Target, a MoaF-like domain-containing protein from Burkholderiales: MRADQSISNATQYPIGLAFDVTFKEFSVRLTVLASDRLRFDIAEGPFAKTEEVIVAVSLIRPGVFLVSWVEHSGATVVHVEDFSKGTLYSHATLPGGTFLRMEGAINLVN

Starting nanobody (VHH), numbered sequentially along the chain: QVQLVESGGGSVQAGGSLRLSCAASGSISSFKLMAWFRQAPGKGREGVAVIDGIAMYADAVKGRFTISQDNAKNTLYLQMNSLKPEDTAMYYCAAVDRVYLDVSKGFLDALQYWGQGTQVTVSS

Folding the sequences together gives this model.
Amino acid sequence: MRADQSISNATQYPIGLAFDVTFKEFSVRLTVLASDRLRFDIAEGPFAKTEEVIVAVSLIRPGVFLVSWVEHSGATVVHVEDFSKGTLYSHATLPGGTFLRMEGAINLVN
Amino acid sequence: QVQLVESGGGSVQAGGSLRLSCAASGSISSFKLMAWFRQAPGKGREGVAVIDGIAMYADAVKGRFTISQDNAKNTLYLQMNSLKPEDTAMYYCAAVDRVYLDVSKGFLDALQYWGQGTQVTVSS
């Protein structure tokens, strides 16, 4: 409870945090490893993989972060991670140019 | 209107191979993303492989299945090797012809074109 409220107003990307994002058909686990490093774990579907990425992070406002990275495949990802609402917006461009948009619910692990 | 028609399904013993084909009535080069899905009895339809510049696979089939396309023949393929009984399912070809996909309500809802399916049965 208090960690959730602290994250809802955080002004720094919360190193050590693990959270799940629930989409309609699958979940992704995100783990903040450092100020510029994230691990994501997708367990199911044709996009299943685990990868550590170097991220760029911007504070939009307390509890809301813009996070972006490039994956080994060449896919690019931009997140808006809104811990104050518990919503994550994900925009991904696959290597062939298909642009995927999705949003899901944030669920804190710790 | 674009039609997708799968073929190449059948019955094989575990360890065997099958090659599925998905023929398109229009040019497959107009599609931005193509995919294979499967549905086992009593289960939901699940993504198996996606091709969009590169091939991507579900963990359960990595190393055994290969998705590919032949634009000259207007055909998408799924080469299935080392088949297991749990690969038994109806297999569907799917595609979209647009760049932007909102998948918030599921990847299945975002796909525009679907084939009728081809049955794959793997016996132990």

All structures and effects on binding are computed predictions, not measurements.

## Variant 1

K32N+V99T is predicted to be beneficial relative to the starting nanobody and becomes the baseline. In CDR1, the backbone of K32 hydrogen-bonds to target T98, whereas N32 only grazes that residue. In CDR3, T99 keeps the backbone hydrogen bond that valine makes to target F99, while adding a hydroxyl to a side chain of similar shape. No new contact explains the gain.

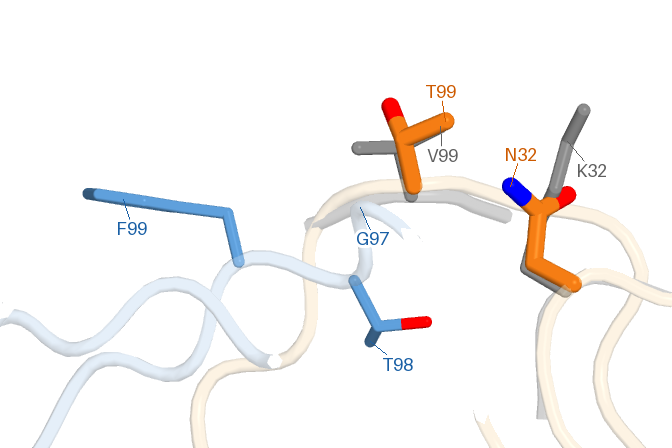
V99T and K32N, with old side chains in gray, new ones in orange and target G97, T98 and F99 in blue. Throughout, dashed lines are the polar contacts of just the one model drawn; only those that persist from model to model count as bonds in the text.

## Variant 2

N32W+D52R+D59F+F107Y is expected to be a much weaker binder. The complex cannot be modelled reliably, so the new contacts are unknown. In the baseline, D52 of CDR2 lies against target L94 and G96 and hydrogen-bonds to G96 and T98. A long, positive arginine may fit poorly at this turn, although the other replacements could also contribute.

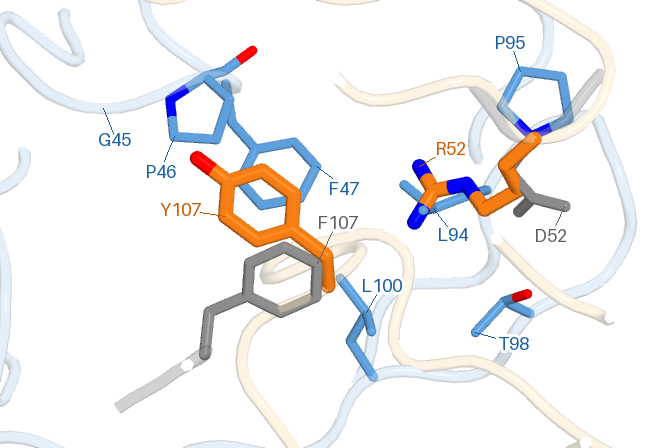
D52R and F107Y laid onto the baseline pose, near target P46, F47, L94, P95 and T98.

## Variant 3

With D52M+Y57F+L101Y+D102T, computed binding goes down sharply, and no dependable binding mode emerges. Methionine cannot reproduce the polar side-chain contacts of binder D52, and threonine lacks the charge for the salt bridge from binder D102 to target R101. Tyrosine may also be too large where binder L101 rests on target T98 and L100. These possible costs cannot be separated.

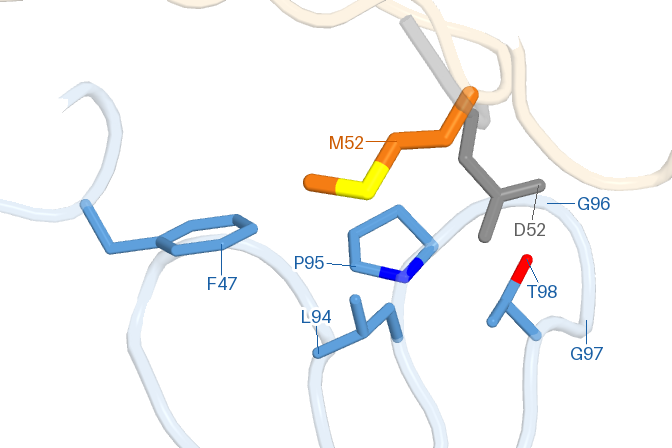
D52M beside target F47 and the stretch from L94 to T98.

## Variant 4

A58V+G106P is predicted to destabilize the complex severely, leaving the nanobody's placement uncertain. In the baseline, A58 of CDR2 sits against target G45, and G106 of CDR3 brushes target K24 and E25. Valine may crowd the first site, while proline may deny CDR3 a backbone conformation that glycine allows.

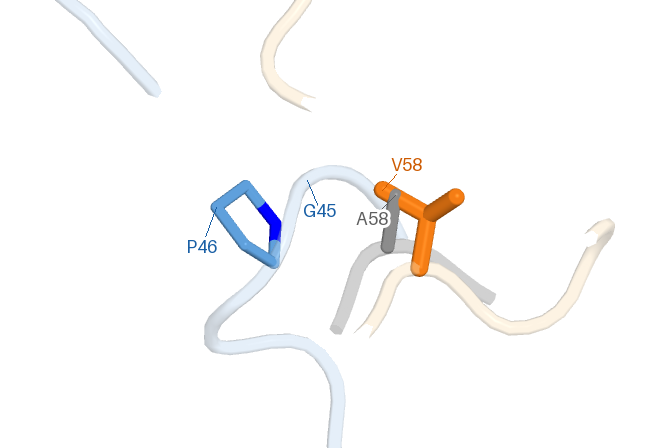
A58V next to target G45 and P46.

## Variant 5

The modelled interaction gets weaker with I54V+Y100G. Binder V54 still meets target P95 and also touches G96, but glycine gives up the packing of binder Y100 against target F99 and R101. The backbone bond from binder D52 to target G96 and the salt bridge from binder D102 to target R101 also disappear. Lost packing and a more flexible CDR3 are plausible causes.

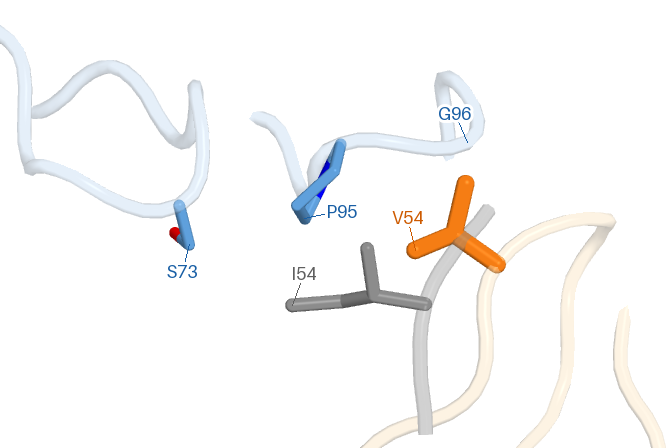
I54V with target S73, P95 and G96.

## Variant 6

D52R+G53L+D59E+F107S is predicted to be strongly deleterious and yields no trustworthy pose. Arginine again replaces the hydrogen-bonding binder D52, and leucine adds bulk where binder G53 skims target P95 and G96. Serine removes the ring that binder F107 lays against target F47. Both crowding and lost hydrophobic contact may contribute.

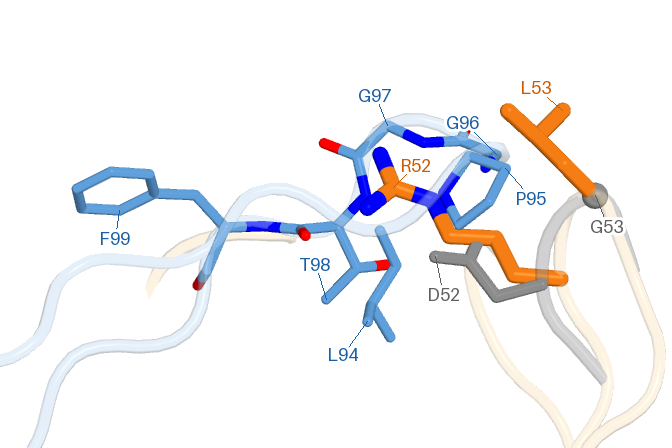
D52R and G53L superimposed on the baseline pose, with target L94 through F99.

## Variant 7

Computed binding falls steeply for I54F+L101H+S104Y+G106S. Binder F54 gains contact with target S73, and S106 with target K24 and E25. However, H101 loses the leucine's packing on target T98 and L100, and neither it nor binder T99 retains a backbone bond to target F99. Y104 also drops the serine's bond to target E103. Disrupted pairing with this target strand probably outweighs the added contacts.

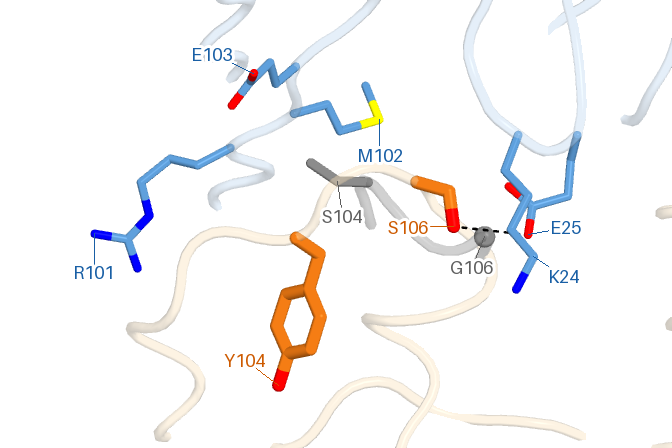
S104Y and G106S among target K24, E25 and R101 to E103.

## Variant 8

D52N+S104Y+G106N is expected to bind far more weakly, and its geometry is too uncertain to assign contacts. Asparagine preserves the size of binder D52 but removes its charge and turns a hydrogen-bond acceptor into a donor, which may suit the target turn poorly. Alternatively, the cost may lie in CDR3, where the small S104 and G106 both give way to larger residues.

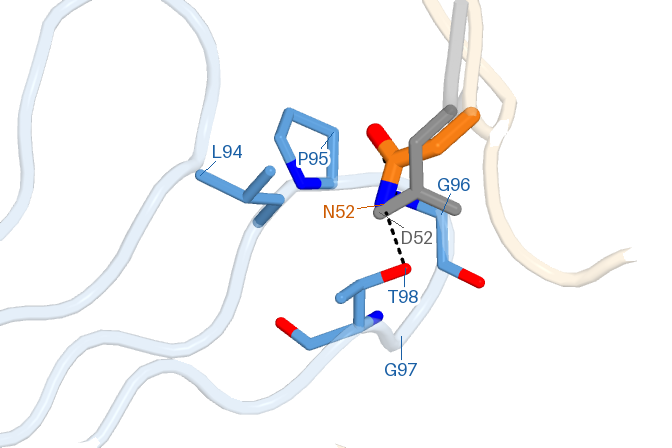
D52N at the target segment from L94 to T98.

## Variant 9

R98S+V103T is predicted to be deleterious. Binder R98 has no persistent target contact, and S98 makes only a marginal one. T103 keeps the backbone pairing with target R101 and adds a hydrogen bond to that backbone, but loses the valine's packing on target L100 and M102. The bond from binder S104 to target E103 is also lost. Either replacement could be responsible.

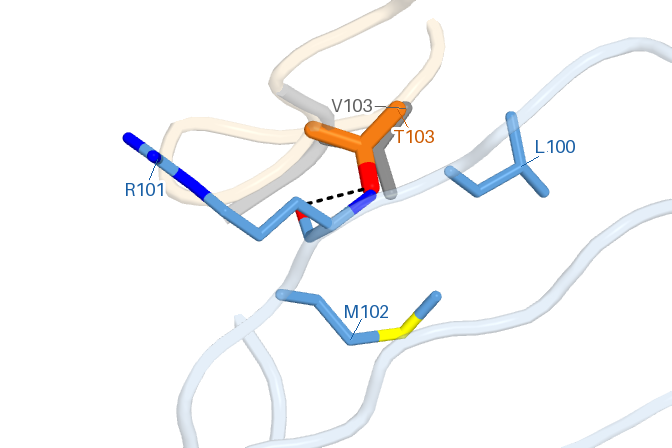
V103T alongside target L100, R101 and M102.

## Variant 10

D52H+D59F+Y100V makes the modelled interaction much weaker. H52 still bonds to target G96 but lacks the aspartate's hydrogen bonds to target T98. Binder K62 loses its bond to target A48, and binder D102 its salt bridge. Since F59 gains packing on target A43, A48 and K49, and V100 keeps the tyrosine's partners, the lost polar contacts are the likelier explanation.

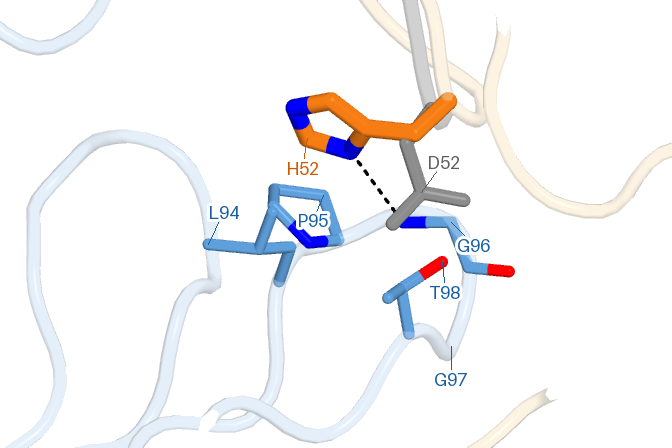
D52H facing target L94, P95, G96 and T98.

## Variant 11

L33M+D59L+L108T is predicted to stabilize the complex and is carried forward as the baseline. L59 settles against target A43 and A48, a small nonpolar patch that aspartate hardly engages. T108 hydrogen-bonds to target E25 through both backbone and side chain, where leucine makes only glancing contact. M33 preserves the packing on target T98. Better chemical matching at binder positions 59 and 108 plausibly underlies the gain, although neither is tested alone.

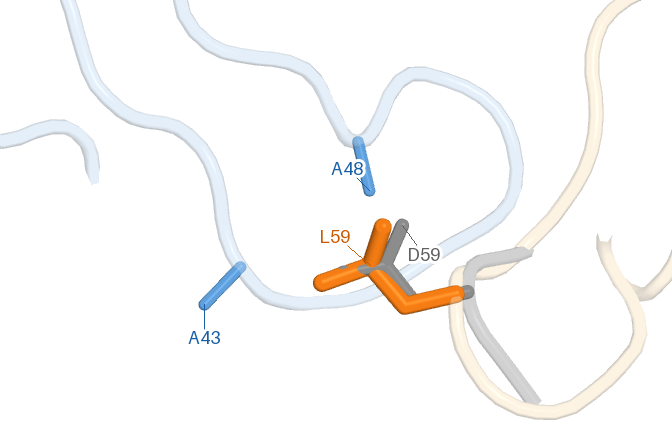
D59L with target A43 and A48.

## Variant 12

Y57I+L101V+S104N is predicted to be highly deleterious against the new baseline. The replaced positions keep their target partners, and N104 adds contact with target M102. Elsewhere, binder M33, V50 and L59 lose packing on target T98, F47 and A48, respectively, while other contacts form. The interface may shift subtly, but the contacts do not readily explain so large a drop.

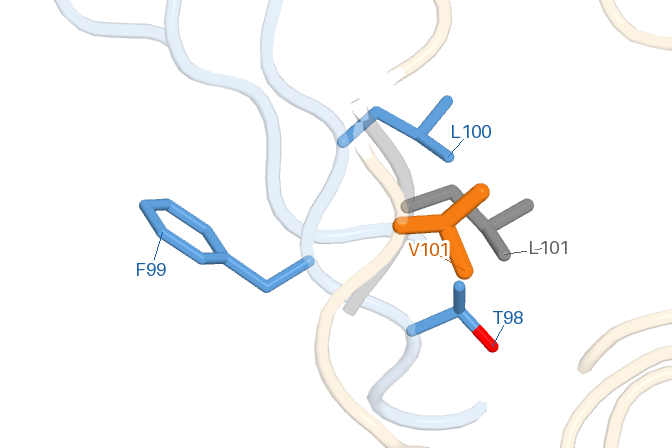
L101V against target T98, F99 and L100.

## Variant 13

For D102E+V103T, computed binding goes down by a wide margin. Glutamate retains the charge of binder D102 but not its salt bridge to target R101. T103 touches target M102, yet loses the valine's contact with target L100 and its backbone bond to R101. Binder S104 also lets go of target E103, suggesting that this stretch of CDR3 loosens from the strand.

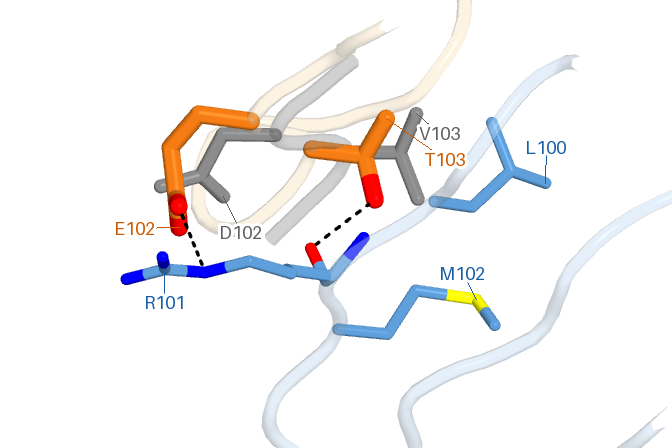
V103T and D102E near target L100, R101 and M102.

## Variant 14

V96T+Y100T+V103T+F107L is expected to be a stronger binder and becomes the baseline. Binder position 96 has no lasting target contact before or after. T100 packs against target F99 but no longer R101, and the salt bridge from binder D102 disappears. T103 trades nonpolar packing for an added hydrogen bond to the target R101 backbone, while L107 keeps the phenylalanine's contacts with target E25 and F47.

These contacts leave the gain largely unexplained. V103T also occurs in variants 9 and 13, both predicted to be weaker, so its effect either depends on context or is outweighed by the accompanying replacements.

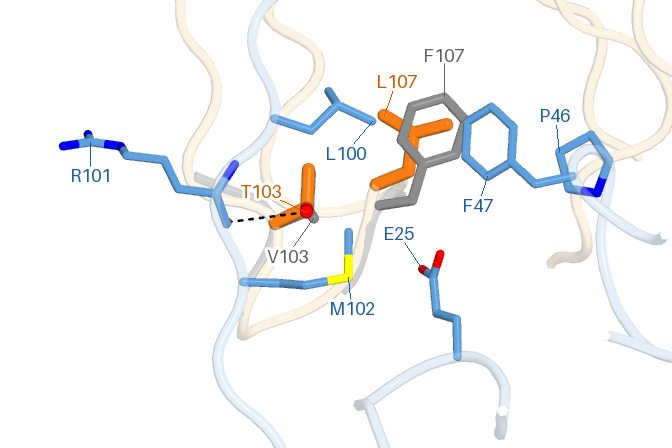
V103T and F107L with target E25, F47 and L100 to M102.

## Variant 15

L101E+T103D+G106Y is predicted to destabilize the complex greatly. E101 loses the leucine's packing on target T98 and L100 and its backbone bond to target F99, and D103 forfeits the threonine's bonds to target R101. Y106 gains packing on target K24 and E25. That gain apparently cannot offset placing charged groups along a largely nonpolar face of the strand.

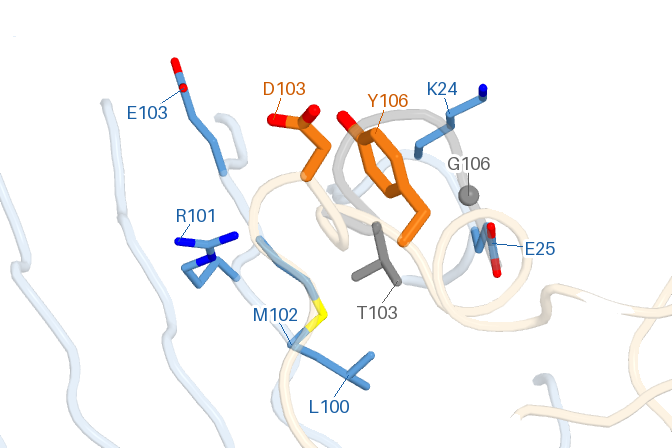
G106Y and T103D beside target K24, E25 and L100 to E103.

## Variant 16

The modelled interaction becomes far weaker with G53D+T103S+S104H. S103 keeps the backbone pairing with target R101 but not the threonine's additional bond. H104 leans on target M102 and E103 in place of the serine's hydrogen bond. D53 scarcely meets the target, and its neighbor D52 loses packing on target L94 and bonding to G96. Both CDR2 and CDR3 thus appear less well anchored, despite some new contacts elsewhere.

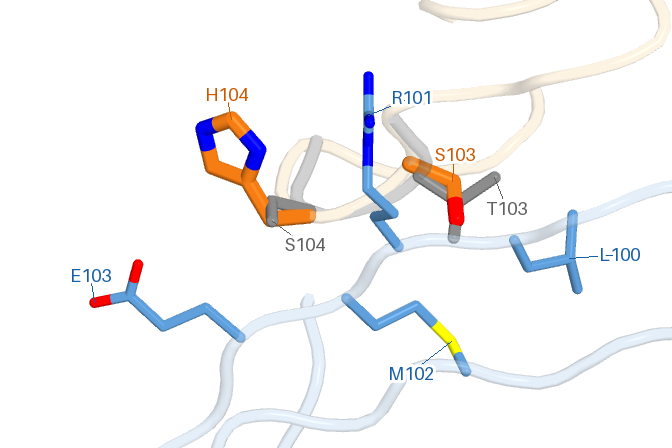
S104H and T103S along target L100 to E103.

## Variant 17

D52T+L101F is expected to be a much weaker binder, with no reliable model of the complex. Threonine lacks the carboxylate with which binder D52 engages target G96, G97 and T98. Phenylalanine is hydrophobic like binder L101, but its rigid ring may not fit against target T98 and L100. Either change could account for the loss.

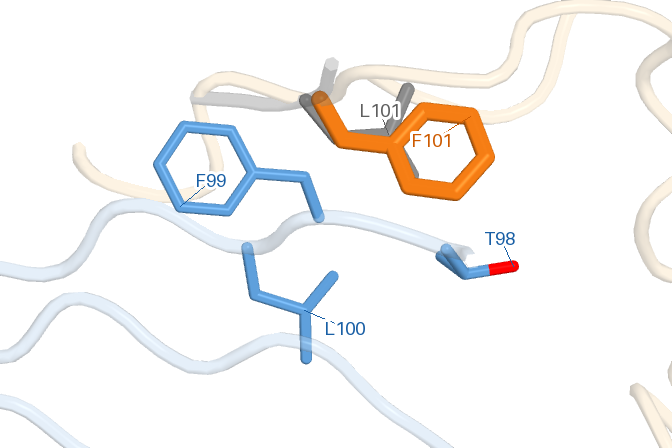
L101F next to target T98, F99 and L100.

## Variant 18

Computed binding goes down with Y57L+L59I+T100F+S104M. Binder L57 and I59 retain the contacts of their predecessors, F100 adds packing on target R101, and the salt bridge from binder D102 returns. M104 spreads over target R101 to E103 but loses the serine's hydrogen bond to the E103 backbone. That loss is a possible cause, as the other contacts offer no explanation.

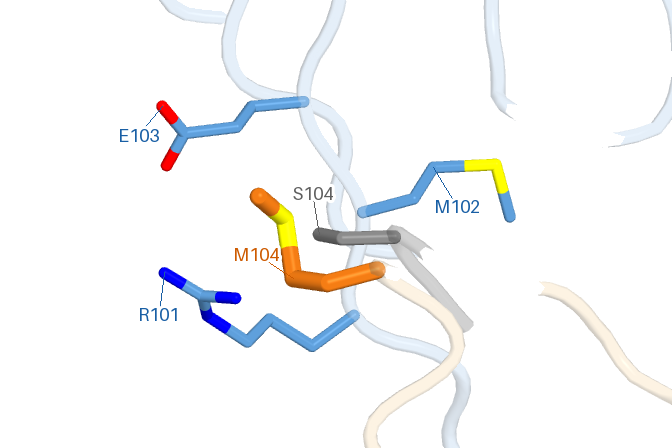
S104M with target R101, M102 and E103.

## Variant 19

Y57W+A58S+T103E+S104T is predicted to be severely deleterious. W57 abandons the backbone bond to target P46 and lies against target L94 and P95, while binder I54 and M56 lose their packing, suggesting a displaced CDR2. E103 gains hydrogen bonds but brings its negative charge close to target E25, which is likely repulsive. T104 loses the serine's bond to the backbone of target E103.

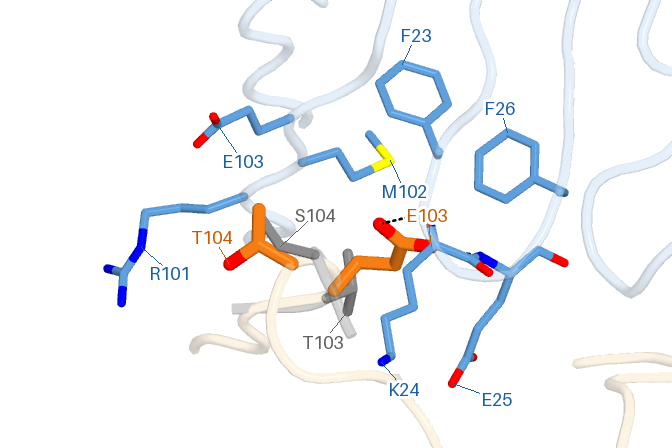
T103E and S104T with target F23 to F26 and R101 to E103.

## Final design and target preferences

The best design is variant 14, which carries K32N+L33M+D59L+V96T+V99T+Y100T+V103T+F107L+L108T. It is predicted to bind far more strongly than the starting nanobody, and its interface is modelled with confidence.

Final sequence: QVQLVESGGGSVQAGGSLRLSCAASGSISSFNMMAWFRQAPGKGREGVAVIDGIAMYALAVKGRFTISQDNAKNTLYLQMNSLKPEDTAMYYCAATDRTTLDTSKGLTDALQYWGQGTQVTVSS

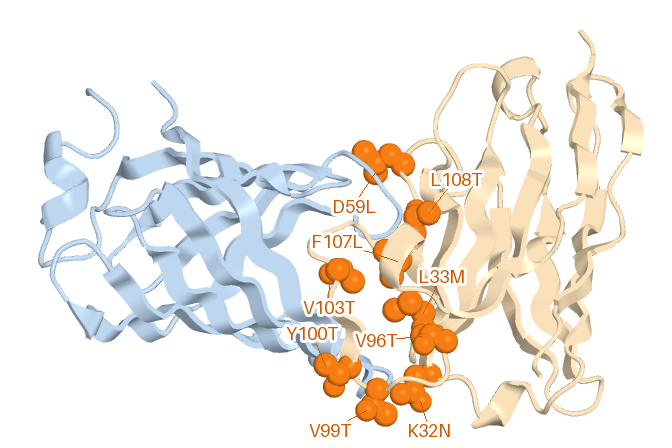
The final complex, with the target in pale blue, the binder in pale orange and side chains that differ from the start as orange spheres.

The predictions favor a CDR3 whose backbone pairs with target F99 and R101 through binder positions 99, 101 and 103, together with a CDR2 that grips the target turn from L94 to T98. Side-chain preferences are inferred, because no replacement is tested alone. The clearest are for aspartate at binder position 52, hydrogen-bonding to that turn, and leucine at 101, fitting against target T98 and L100. Every variant that changes either is predicted to be much weaker. A small serine at binder position 104, bonded to the backbone of target E103, is also consistently preferred.

Around this core, the predictions favor nonpolar binder residues at 54 against target P95, at 56 and 107 against target F47, and at 59 against target A43 and A48, with a hydroxyl at 108 for target E25. Threonine is accommodated at binder positions 99, 100 and 103. Aromatic rings at 100 and 107 are dispensable, as is the salt bridge to target R101.

The predictions disfavor variants with an acidic residue at binder position 101 or 103, glycine at 100, a replacement for Y57, or larger side chains at G53, A58, S104 or G106. Added packing generally does not compensate in these models when the backbone pairing or the hydrogen bonds around it are disrupted.